# Substitutions in a minibinder against an Lrp/AsnC family regulator

Target, an Lrp/AsnC family leucine-responsive transcriptional regulator: MAKQFDTHAAFDPTDISMIEILQDDGRISVSELGRRIGLSQPATSERLKRLEERGVISGYRALIAPAAVGLGMMAIVRLRTTHEYIKTCLKQFSEMPQVIEVLRLTGEDCFHLKVIVPSPAELESIVDAVARYGSVTTAIVLRSEPTKRIGRELMMKG

Starting minibinder, 63 residues: GIEFEKNGIRMSMSINDEGDFALFAQREDKKGWYTTFEAIAETLEKAIEYMESWYNYFARRPQ

The site combines a target strand, S135 to I140, with a helix bearing P120, V127 and the acidic E124 and D128. The binder's fourth strand pairs with the target strand, while its helix lies against the target helix. All structures and binding outcomes here come from computation, not experiment. Each mutant is compared with its parent, the best design up to that point.

## Y50M and S53D

Once Y50M and S53D are made, the predicted interaction with the target is undermined. In the parent, binder Y50 rests against target M73, P120 and I140, and binder S53 grazes P120. The mutant cannot be placed reliably. Removing an aromatic ring and adding a charge beside this nonpolar patch are both plausible costs.

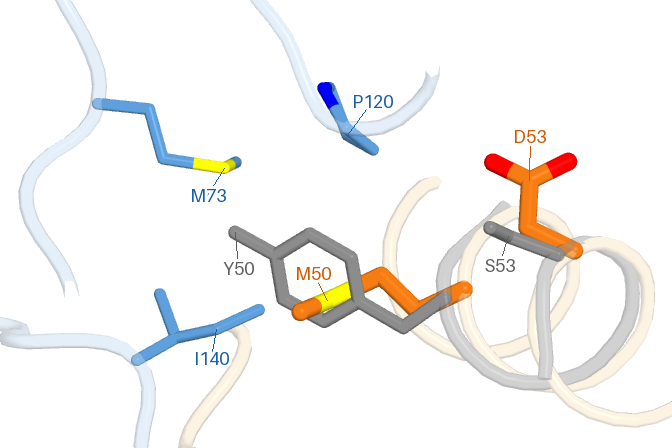
Y50M and S53D are overlaid on the parent's pose near target M73, P120 and I140, with old side chains gray, new ones orange and target residues blue. These views use one predicted model apiece and draw its polar contacts as dashes; the text follows the consensus of the predictions, so the two can differ.

## Y34F and R60Q

For Y34F with R60Q, modelled binding shows essentially no change from the parent, which is retained. Binder F34 still contacts target S135 and V136 but, lacking the hydroxyl, loses the hydrogen bond to T137. Binder Q60 gives up the salt bridge to target E124. Neither polar contact appears essential here.

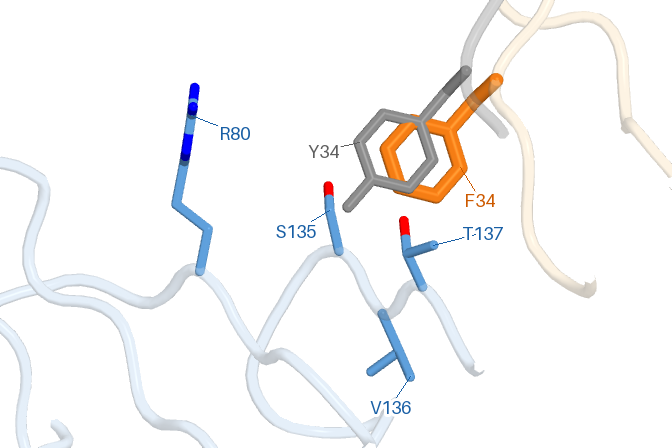
Y34F is shown with target R80, S135, V136 and T137.

## E38Q and R60E

E38Q with R60E weakens predicted binding. The parent has salt bridges from binder E38 to target R78 and from binder R60 to target E124. The mutant's placement is uncertain, but the substitutions neutralize one partner and reverse the charge of the other. Since glutamine was tolerated at position 60, repulsion from E124 may contribute.

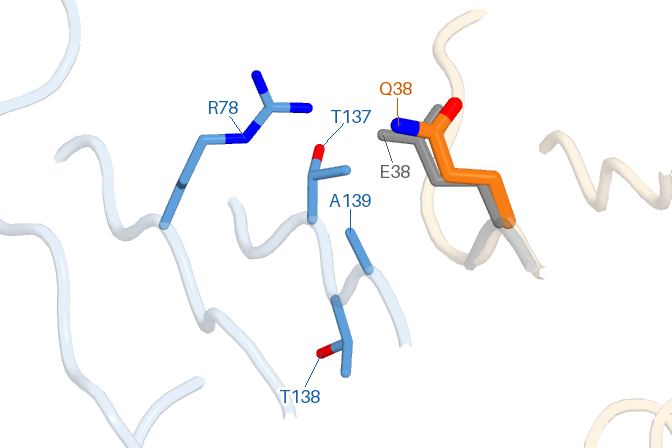
E38Q is overlaid on the parent's pose beside target R78, T137, T138 and A139.

## Y34F and W54F

For the Y34F and W54F mutant, the computed result is a large gain in binding, and it becomes the parent. Binder residue 34 trades its packing and its hydrogen bond to target T137 for backbone hydrogen bonds with S135 and V136. Binder T35 releases T137, T36 gains backbone pairing with target V136, and binder W33 now meets target Y133 and G134.

Binder residue 54 only skims target I140 before and after. W54F may therefore act indirectly, letting the strands pair over a longer stretch, although neither substitution is tested alone.

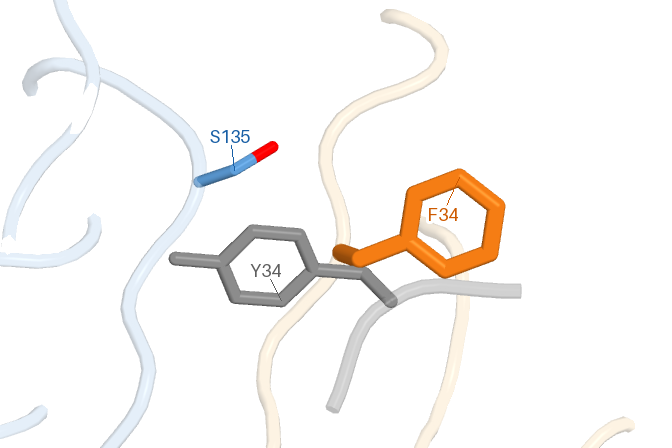
Y34F is shown near target S135, with the old binder overlaid on the new pose.

## D20N and S53W

The D20N and S53W mutant is predicted to bind more tightly than the parent, and both substitutions are carried forward. Where serine scarcely reached target P120, binder W53 lies against M73, P120, L123, E124 and I140, and hydrogen-bonds to E124. Binder Y57 loses contact with target V127. Binder residue 20 makes no lasting target contact in either form, so the indole covering a largely nonpolar patch is the likelier, though unproven, cause.

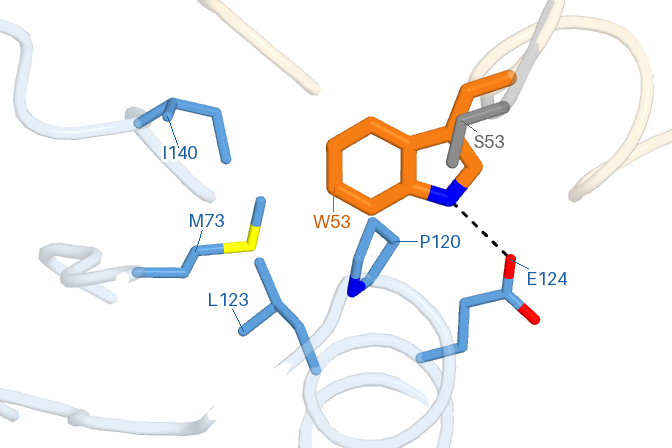
S53W is shown among target M73, P120, L123, E124 and I140.

## T36L and E38L

With T36L and E38L in place, the modelled interaction is severely undermined. Binder T36 and E38 pair through their backbones with target V136, T138 and I140, and also contact T137. No dependable pose emerges for the mutant. Leucine has the same backbone groups, so the cause may be lost polarity or the loss of threonine's strand-favoring branched shape.

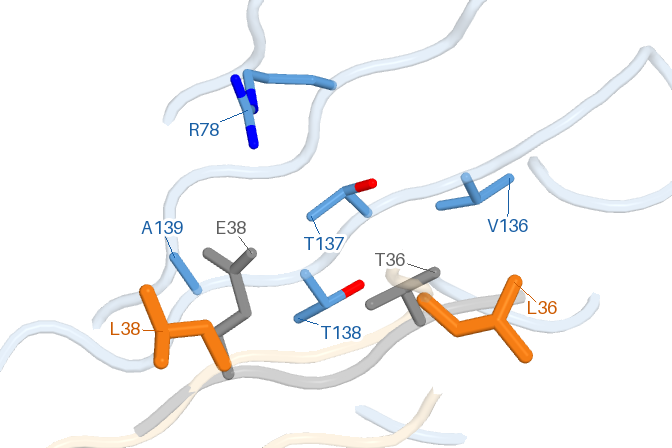
T36L and E38L are overlaid on the parent's pose near target R78 and V136 to A139.

## F37H and W53R

For F37H with W53R, predicted binding shows a large regression from the parent. Binder F37 normally sits against target V127 and T138, while binder W53 covers the patch around target L123. The mutant has no trustworthy placement. Both substitutions bring polar groups to mostly nonpolar surfaces, where shedding water is probably poorly repaid.

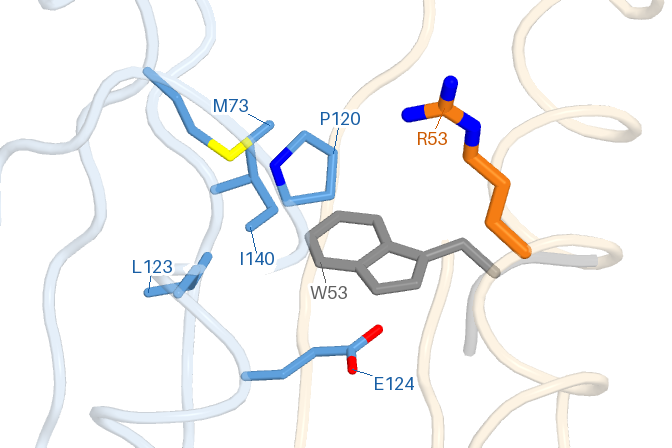
W53R is overlaid on the parent's pose among target M73, P120, L123, E124 and I140.

## W33F and I40V

W33F with I40V leaves predicted binding about unchanged, and the parent stays. Binder F33 keeps contact with target Y133 and G134 but not R132, and binder V40 meets target L142 as isoleucine did. Somewhat smaller hydrophobic side chains seem sufficient at both positions.

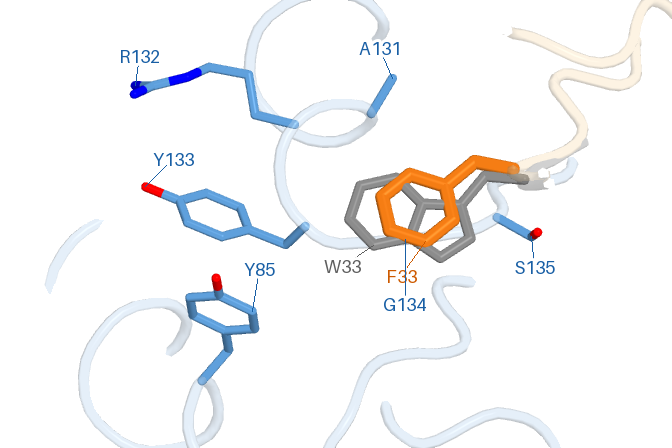
W33F is shown with target Y85 and A131 to S135.

## E38D and E42D

For the E38D and E42D mutant, the computed result is a loss of binding relative to the parent. Both side chains keep their charge but shorten by a methylene. Binder D38 retains its backbone pairing but no longer touches target T137, while binder D42 loses both target L142 and the salt bridge to R143. Reach appears to matter. Elsewhere, binder W53 loses target M73 and binder Y57 regains target V127.

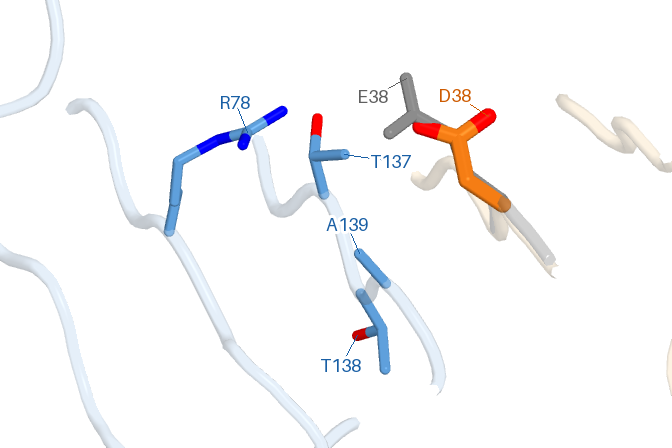
E38D is shown with target R78, T137, T138 and A139.

## W33E and F37Q

The W33E and F37Q mutant is expected to bind far less tightly than the parent. Binder E33 gains hydrogen bonds to target S135 but gives up R132 and Y133. Binder Q37 loses target V127 and only brushes T138. The same shifts at binder W53 and Y57 recur. The new polar bonds apparently cannot replace the lost aromatic packing.

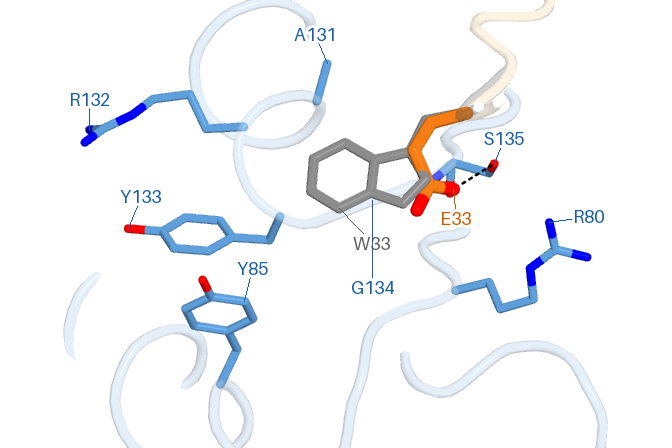
W33E is shown with target R80, Y85 and A131 to S135.

## F34N and R61L

Once F34N and R61L are made, the predicted interaction is weakened. Binder N34 preserves the backbone bonds to target S135 and V136, whereas binder L61 cannot form arginine's salt bridges to target E124 and D128. The lost charge is the more evident explanation, though binder W53 and Y57 again shift as before.

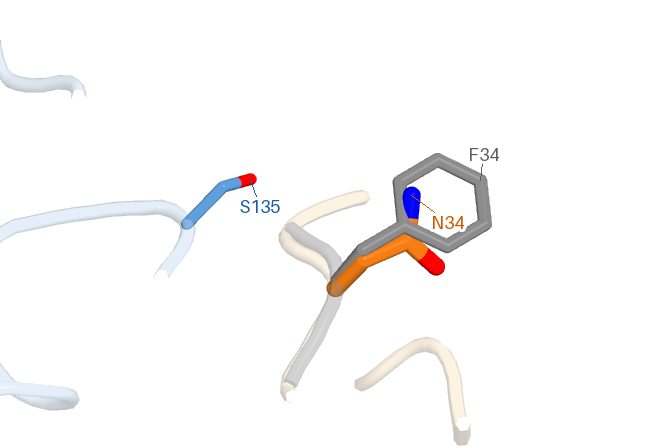
F34N is shown beside target S135.

## F37V and R61K

For F37V with R61K, modelled binding falls far below the parent's. Binder V37 no longer reaches target V127 and hardly meets T138. Binder K61 bridges to target D128 but not E124, and the shifts at binder W53 and Y57 reappear. Hydrophobicity and charge are conserved, which suggests that the phenyl ring's size, arginine's broad charged tip, or both are important.

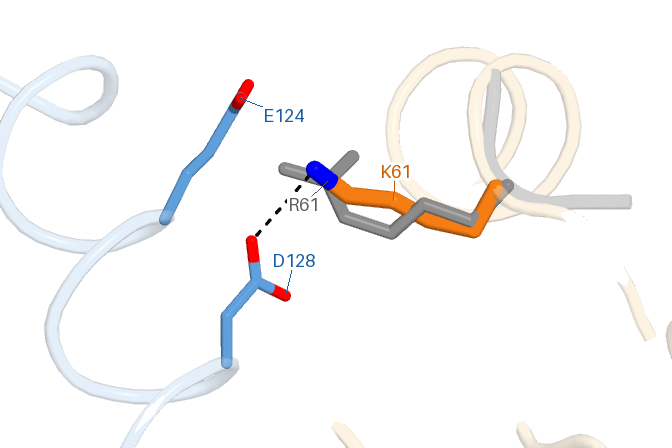
R61K is shown with target E124 and D128.

## W33F and E52K

W33F with E52K leaves computed binding much as it was, and neither is kept. Binder F33 again holds target Y133 and G134 without R132. Binder residue 52 has no persistent target contact with either charge, which probably explains why the reversal is tolerated.

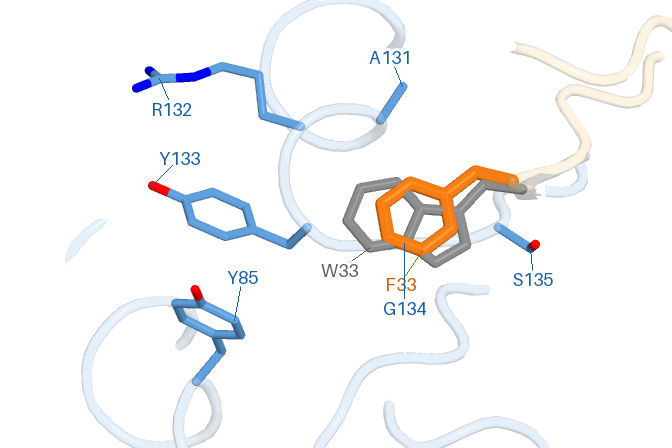
W33F is shown near target Y85, R132, Y133 and G134.

## F34L and R60K

For the F34L and R60K mutant, the predicted result is approximate parity with the parent, which is retained. Binder L34 keeps the backbone bonds to target S135 and V136, so a ring seems unnecessary there. Binder K60 maintains the salt bridge to target E124, and binder R61 adds packing against target D128.

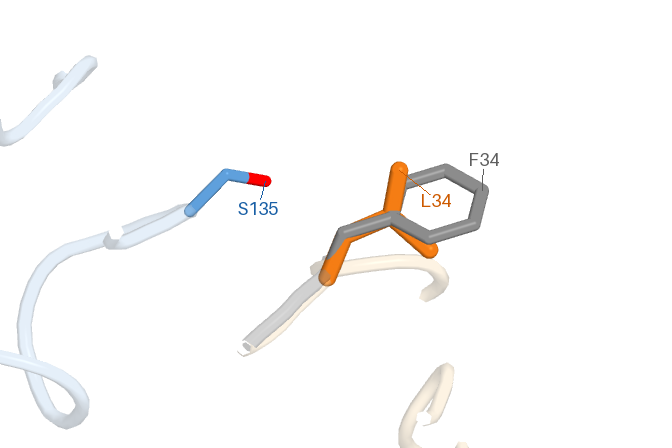
F34L is shown beside target S135.

## Y57V and R61M

The Y57V and R61M mutant is predicted to bind much less tightly than the parent. Binder V57 still touches target E124 but loses tyrosine's hydrogen bond to D128. Binder M61 forfeits the salt bridges and merely grazes target D128 and A131. Binder W53 also loses target M73, I140 and its hydrogen bond to E124, suggesting that releasing the acidic pair loosens the neighboring packing.

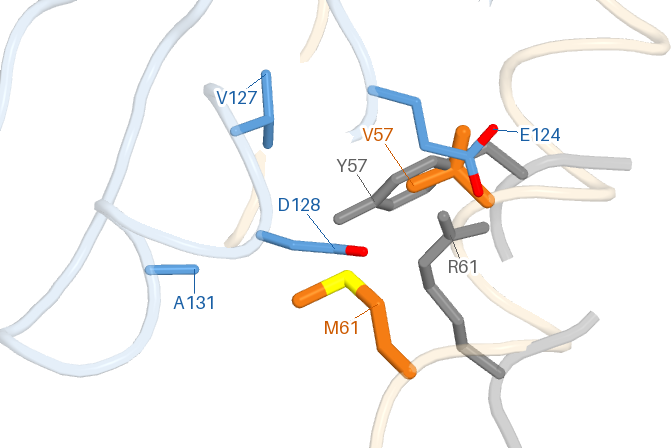
Y57V and R61M are shown with target E124, V127, D128 and A131.

## T36W and A39S

Once T36W and A39S are made, the computed interaction is greatly undermined. Binder W36 keeps the backbone pairing and the contact with target T137, and binder S39 still meets target I140. The contacts do not explain this loss.

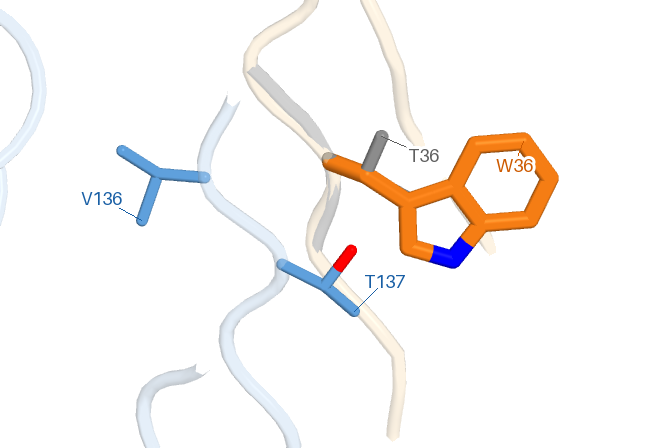
T36W is shown with target V136 and T137.

## The final design and the target's preferences

The best design carries D20N, Y34F, S53W and W54F. It is predicted to bind far better than the start, and its interface is modelled with confidence.

Final sequence: GIEFEKNGIRMSMSINDEGNFALFAQREDKKGWFTTFEAIAETLEKAIEYMEWFYNYFARRPQ

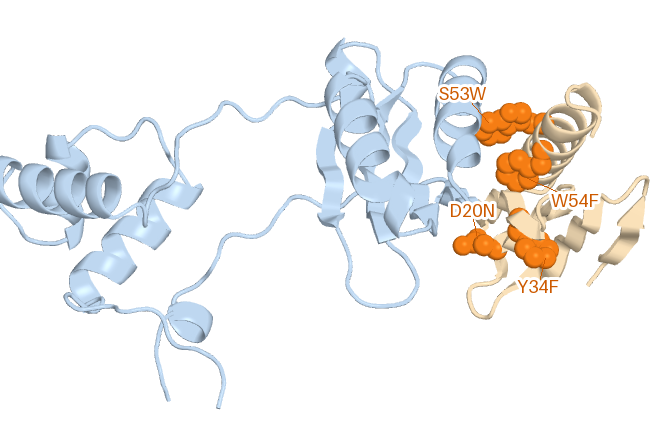
The final complex is shown with the target pale blue, the binder pale orange and the side chains that differ from the start as orange spheres.

The predictions favor a binder strand whose residues 34, 36 and 38 pair through the backbone with target V136, T138 and I140. Beside it, they favor large aromatics: binder F37 against target V127, and binder W53, with Y50 nearby, over the patch formed by target M73, P120, L123 and I140. F54 belongs to the favored combination despite little direct contact. The preferred polar partners are binder Y57 and R61 for target E124 and D128, and binder E42 for target R143.

Because the substitutions come in pairs, these individual roles remain inferences. Conservative changes at binder positions 33, 34, 40 and 60 appear tolerated, as does charge reversal at 52. The predictions disfavor mutants with a small or polar residue at 37, a charge at 53, an acid at 60, shorter acids at 38 and 42, or a replacement for T36 or R61.